# Tuning a nanobody against a PIN domain protein

The target is a PIN domain-containing protein from the Bacteria candidate phyla, possibly a single domain of a longer chain.

Target sequence: MKVFFDTGAFIALFVSQEKYHKQVAKKYDFYRNQRALFYTSYYILDELFTRFIYDFGAKATEKVINLLVKSIEKEEIKVLDIDEETFKKSLNILSKFSEHKISFTDATTYTLFKDLKLDEVFTLDSDFKKIGLKTSF

Starting nanobody: EVQLQESGGGLVQAGGSLRLSCAASGRTFDITYMGWFRQAPGKEREFVAEIFSFNDRTYYADSVKGRFTISRDNAKNTVYLQMNSLKPEDTAVYYCAAIGGLSIDFAYWGQGTQVTVSS

The site is mostly helical. It combines hydrophobic residues such as Phe14, Tyr28 and Leu67, a charged and polar stretch from Glu62 to Lys74, and a loop containing Ser16. Both chains are numbered sequentially, without an antibody numbering scheme.

Every structure and outcome here comes from computational prediction, not from experiment. Each variant adds substitutions to the incumbent, the best nanobody so far.

## E50Q, R57L, Y59N and S103N

What happens when CDR2 takes E50Q, R57L and Y59N, and CDR3 takes S103N?

Prediction: Computed binding goes down sharply, and no reliable pose emerges. In the starting nanobody, Glu50 forms a salt bridge with target Lys63, Arg57 forms one with target Glu62, and Tyr59 hydrogen-bonds to target Glu62 and Asn66. Removing these charges and shortening the tyrosine together plausibly strips away too much polar pairing.

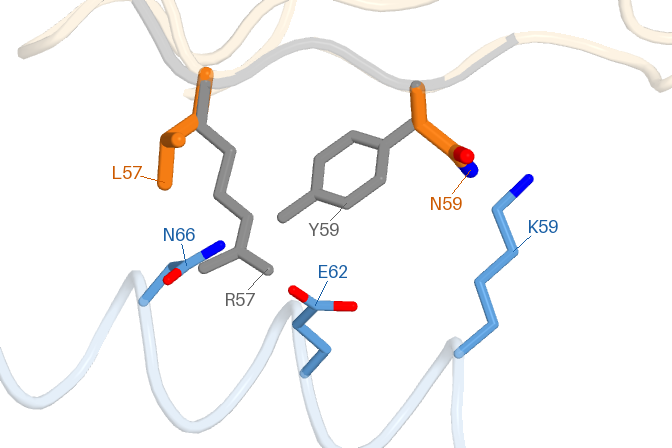
R57L and Y59N laid onto the earlier pose near target Lys59, Glu62 and Asn66, with old side chains gray, new ones orange and target residues blue. Throughout, dashed lines are the polar contacts of just the one model drawn; some don't hold up in repeat predictions, and the text doesn't count them.

## Y33W, F52Y, Y59D and I104L

How does the nanobody respond to Y33W in CDR1, F52Y and Y59D in CDR2, and I104L in CDR3?

Prediction: Predicted affinity falls steeply, with no dependable placement. All the replaced residues contact the target: Tyr33, Phe52 and Tyr59 gather around its Asn66, while Ile104 lies against its Phe14, Ala60 and Lys63. Asp59 might be repelled by target Glu62, but no substitution is isolated.

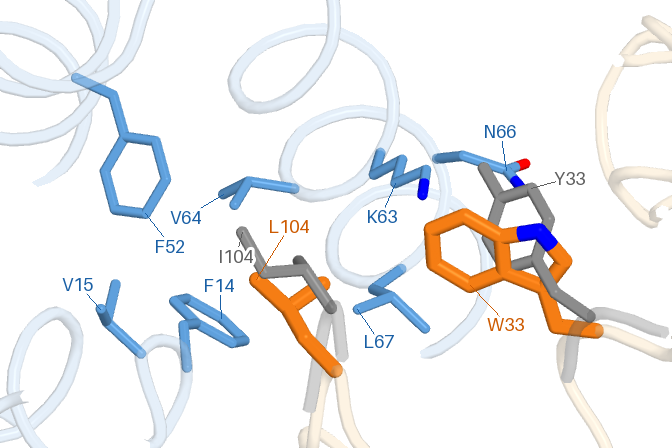
I104L and Y33W with target Phe14, Lys63, Asn66 and Leu67.

## D30Q, F52S, L102V and F106H

What follows from combining D30Q, F52S, L102V and F106H?

Prediction: The variant badly underperforms in silico, and its position is uncertain. Gln30 cannot keep the salt bridge to target Arg32. Serine and valine also offer less hydrophobic surface than Phe52, which rests on target Asn66 and Lys70, and Leu102, which meets target Phe14 and Tyr28.

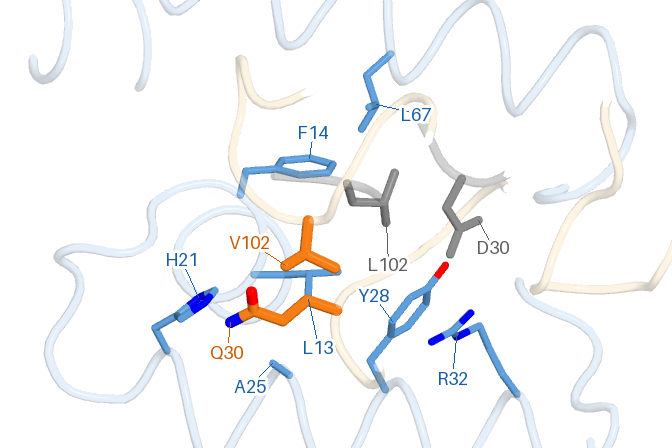
L102V and D30Q with target Phe14, Tyr28 and Arg32.

## R57L and L102M

Where does pairing R57L in CDR2 with L102M in CDR3 lead?

Prediction: Predicted binding is improved, and this variant becomes the incumbent. Met102 keeps the contacts with target Phe14 and Tyr28 and adds Leu13, perhaps because its flexible, unbranched chain follows the hydrophobic surface more closely. Nanobody Ile99 also settles against target Lys63. Leu57 only grazes target Asn66, so the former salt bridge to Glu62 appears dispensable here.

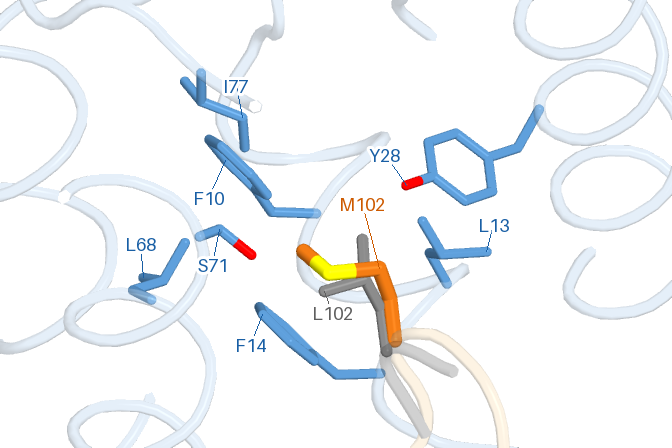
L102M among target Leu13, Phe14, Tyr28 and Leu68.

## T32F, E50R, G101Y and M102L

How does the incumbent fare with T32F, E50R, G101Y and M102L?

Prediction: Computed binding drops a long way, leaving no trustworthy pose. Arg50 puts a positive charge where glutamate pairs with target Lys63. Aromatic rings replacing Thr32 and Gly101 could also crowd target Leu67. Leu102 is a less likely culprit, since the starting design accommodates it.

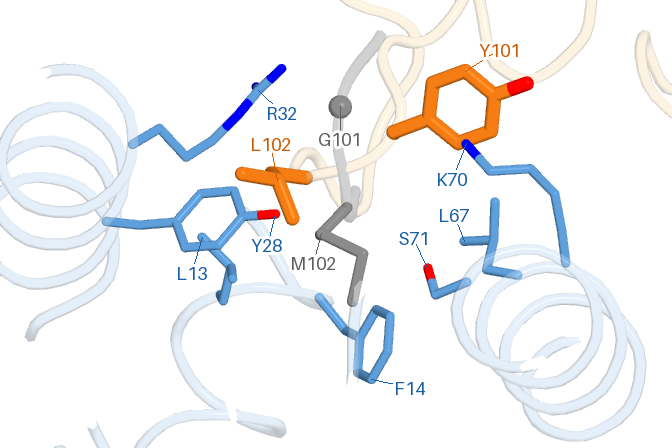
M102L and G101Y laid onto the earlier pose near target Phe14, Tyr28 and Leu67.

## T32I, F52Y, S103D and D105L

What is the effect of T32I and F52Y together with S103D and D105L?

Prediction: Predicted binding is greatly reduced, and the complex cannot be modelled reliably. Asp105 in CDR3 hydrogen-bonds to both the side chain and backbone of target Ser16, which a leucine side chain cannot do. The other substitutions all alter the surroundings of target Leu67 and may contribute.

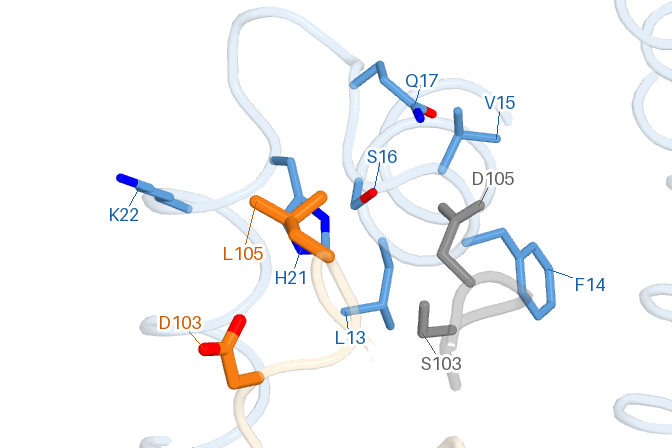
D105L and S103D laid onto the earlier pose beside target Phe14, Ser16 and Gln17.

## F29L, F54Y, Y59H and S103W

Which way do F29L, F54Y, Y59H and S103W move the design?

Prediction: Predicted affinity falls. Tyr54 preserves the ring's contacts with target Lys70, Glu73 and Lys74 and adds a hydrogen bond to Glu73, while Trp103 reaches target His21. However, the shorter His59 loses the hydrogen bond to target Asn66, and Leu29 gives up a faint contact with target Arg32. New contacts alone do not guarantee a better prediction.

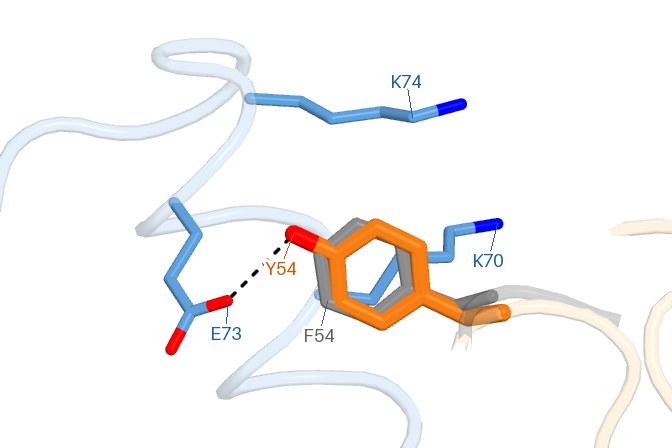
F54Y beside target Lys70, Glu73 and Lys74.

## I99P and I104V

What do I99P and I104V, both in CDR3, do to the interface?

Prediction: Computed binding goes down substantially. Pro99 loses touch with target Lys63, and the smaller Val104 keeps its backbone hydrogen bond to target Phe14 but no longer reaches Ala60. The nanobody shifts, and CDR1 loses interactions with target Arg32, Asn66 and Leu67. These isoleucines may therefore help seat the whole binder.

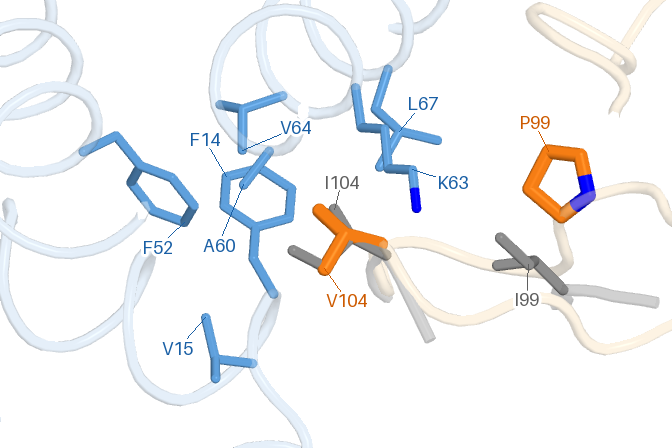
I104V and I99P with target Phe14, Ala60 and Lys63.

## Y33F, G101P, M102F and I104L

How do Y33F, G101P, M102F and I104L perform together?

Prediction: This combination underperforms in silico by a wide margin. Phe102 extends to target Phe10 and Leu68, and Leu104 trades target Ala60 for the target's Phe52 and Val64. Meanwhile, Phe33 lacks the hydroxyl that bonded to target Asn66, and CDR2 loses contacts with target Lys70, Glu73 and Lys74. Extra hydrophobic contact around CDR3 seems to come at the expense of the opposite edge.

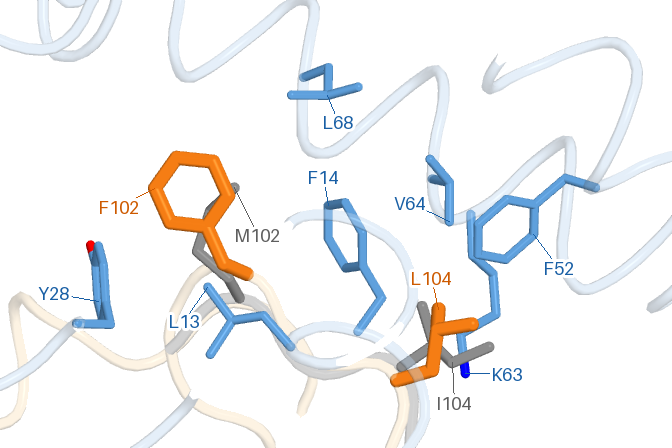
M102F and I104L among target Phe14, Tyr28, Val64 and Leu68.

## Y33F, F54M, L57F and I99P

What results from Y33F, F54M, L57F and I99P?

Prediction: Predicted affinity falls markedly. Phe33 again lacks the hydrogen bond to target Asn66, and Pro99 again leaves target Lys63. Met54 abandons target Lys70, Glu73 and Lys74 for Asn66 and Val69, while Phe57 meets Glu62. Nanobody Asp30 switches from target Arg32 to Lys74, suggesting a substantial rearrangement.

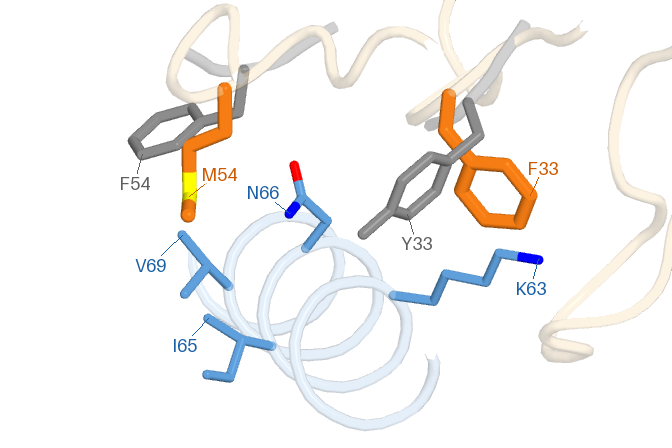
F54M and Y33F near target Lys63, Asn66 and Val69, with the old binder laid onto the new pose.

## F54A and D105Y

What happens with F54A in CDR2 and D105Y in CDR3?

Prediction: Predicted binding is reduced. Ala54 still touches target Lys70 but is too short to cover Glu73 and Lys74. Tyr105 leans against target Val15 and Gln17 instead of hydrogen-bonding to Ser16. Either loss could matter, and a new contact between nanobody Ile104 and target Val64 does not compensate.

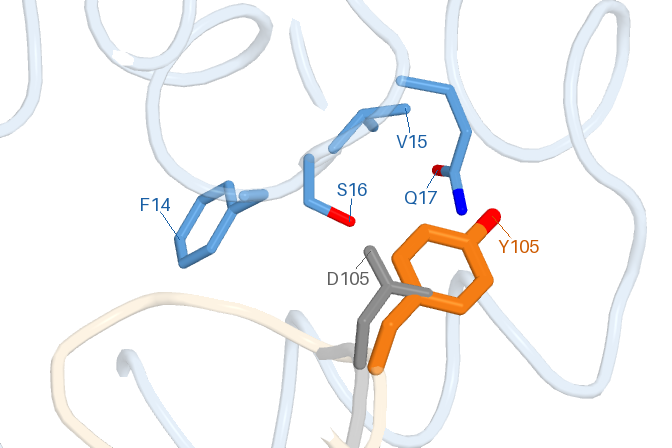
D105Y beside target Val15, Ser16 and Gln17.

## F54L and D105L

How do leucines at the same positions, F54L and D105L, compare with the incumbent?

Prediction: Computed binding goes down heavily, and no credible pose is found. The variant gives up both the flat ring beside the target's lysines and the polar side chain facing its Ser16. Without a usable structure, it is unclear why this pair fares worse than alanine and tyrosine.

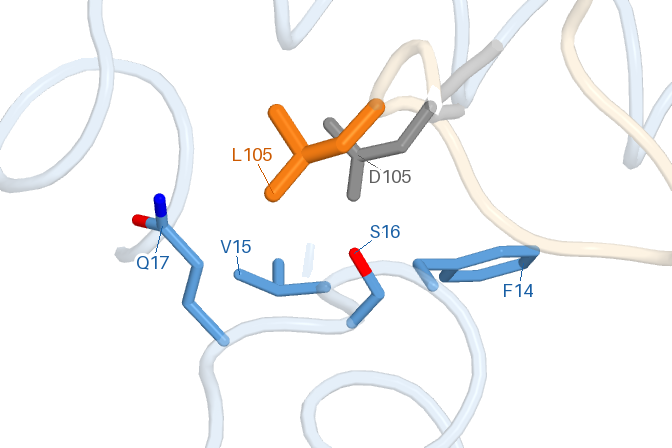
D105L beside target Val15, Ser16 and Gln17.

## F54Y, S103T, D105N and F106Y

What comes of F54Y alongside S103T, D105N and F106Y?

Prediction: The variant outperforms the incumbent in silico and replaces it. Tyr54 again adds a hydrogen bond to target Glu73, and Thr103 forms one to the backbone of target Phe14, where serine only brushed the surface. Asn105 retains the bonds to target Ser16, so a negative charge seems unnecessary there. Tyr106 makes no lasting contact. The added hydrogen bonds plausibly help, although their effects are not separated.

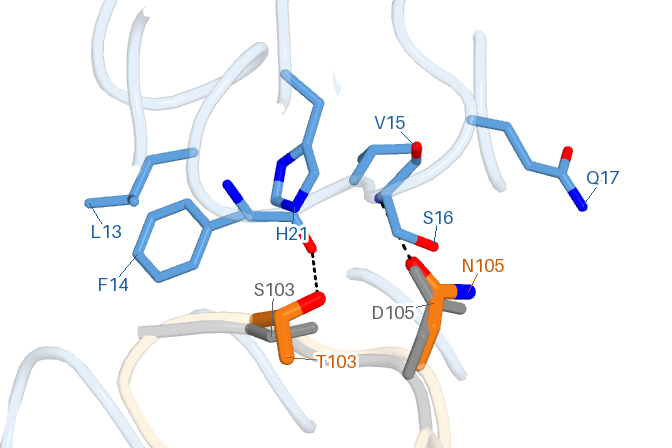
D105N and S103T beside target Phe14, Ser16 and Gln17.

## Y33W, S53L, T103N and N105D

How does the design respond to Y33W, S53L, T103N and N105D?

Prediction: Predicted binding is essentially unchanged, so the incumbent stays. Asn103 hydrogen-bonds to target Ser16 instead of Phe14, and Asp105 behaves like asparagine. Trp33 keeps contact with target Lys63 but not Leu67, and neither it nor Tyr59 now bonds to target Asn66. Leu53 stays clear of the interface. The contacts do not explain why these losses cost so little.

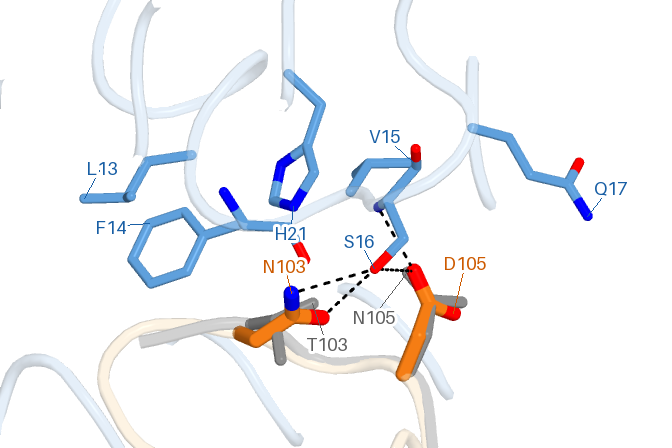
N105D and T103N beside target Phe14, Ser16 and Gln17.

## I31L, S53L, D56G and L57K

What is the result of I31L in CDR1 with S53L, D56G and L57K in CDR2?

Prediction: Predicted affinity rises, making this the incumbent. The contacts offer little explanation: positions 31, 53 and 56 have no persistent target contact before or after, and Lys57 only skims target Glu62 and Asn66. More positive charge near Glu62 or a change in loop shape might contribute.

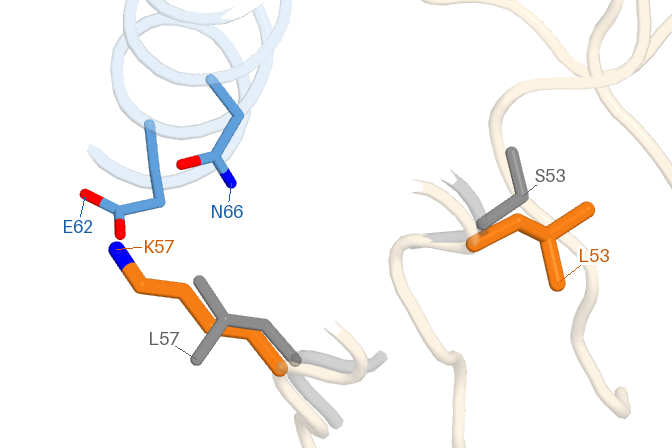
L57K and S53L with target Glu62 and Asn66.

## D30Y, T32P, Y54R and N105W

Where do D30Y, T32P, Y54R and N105W take the nanobody?

Prediction: Predicted binding is strongly reduced, with no convincing placement. Arg54 brings positive charge toward target Lys70 and Lys74, and bulky Trp105 is unlikely to reproduce the incumbent's hydrogen bonds to target Ser16 and Gln17. Pro32 could also distort CDR1 beside target Leu67. Asp30 is by now only a marginal contact.

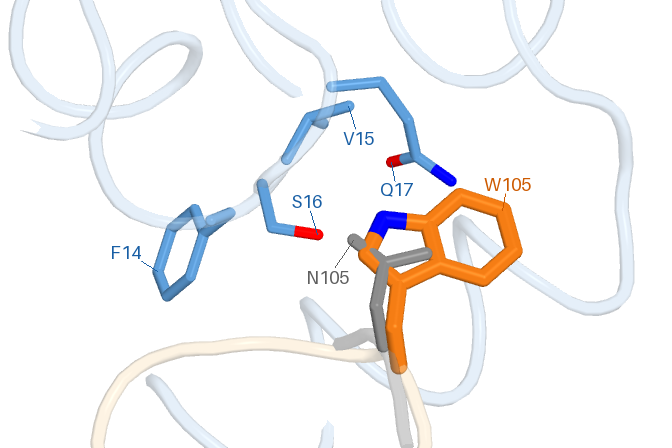
N105W beside target Val15, Ser16 and Gln17.

## The resulting design

The best design carries I31L, S53L, F54Y, D56G, R57K, L102M, S103T, D105N and F106Y relative to the start. Its predicted binding is greatly improved, and its interface is modelled with confidence.

Final nanobody: EVQLQESGGGLVQAGGSLRLSCAASGRTFDLTYMGWFRQAPGKEREFVAEIFLYNGKTYYADSVKGRFTISRDNAKNTVYLQMNSLKPEDTAVYYCAAIGGMTINYAYWGQGTQVTVSS

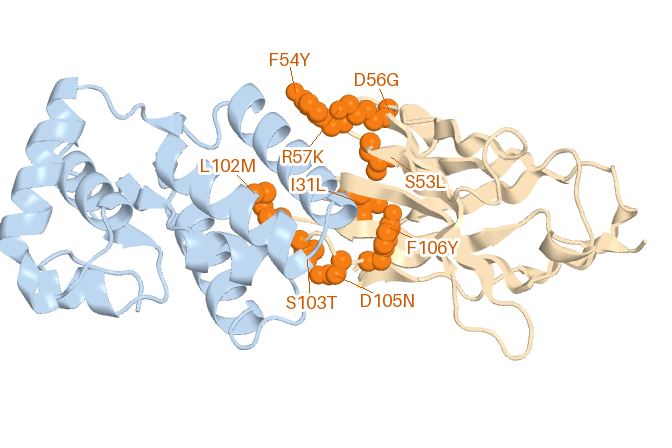
The whole final complex, with the target pale blue, the binder pale orange and side chains that differ from the start as orange spheres.

## What this target wants from a binder

Because substitutions arrive in groups, these preferences are inferences. In CDR3, the predictions favor a flexible hydrophobic Met102 against target Leu13, Phe14 and Tyr28, with isoleucines at 99 and 104 beside target Lys63. Residue 104 also makes a backbone hydrogen bond to target Phe14. Small polar side chains suit the target's loop: threonine or asparagine at 103, and asparagine or aspartate at 105.

Along the target's charged helix, the predictions favor nanobody Glu50 opposite Lys63, Phe52 against Asn66 and Lys70, and an aromatic residue at 54, with tyrosine able to bond to Glu73. The design also retains Thr32 against target Leu67 and Tyr33 and Tyr59 around target Asn66, although Trp33 can be tolerated. Position 57 is more permissive.

The predictions argue against combinations that remove the charge at 50, replace the ring at 54, put large or hydrophobic side chains at 105, or introduce proline at 32, 99 or 101. They favor keeping contact across the whole site over enlarging one hydrophobic patch.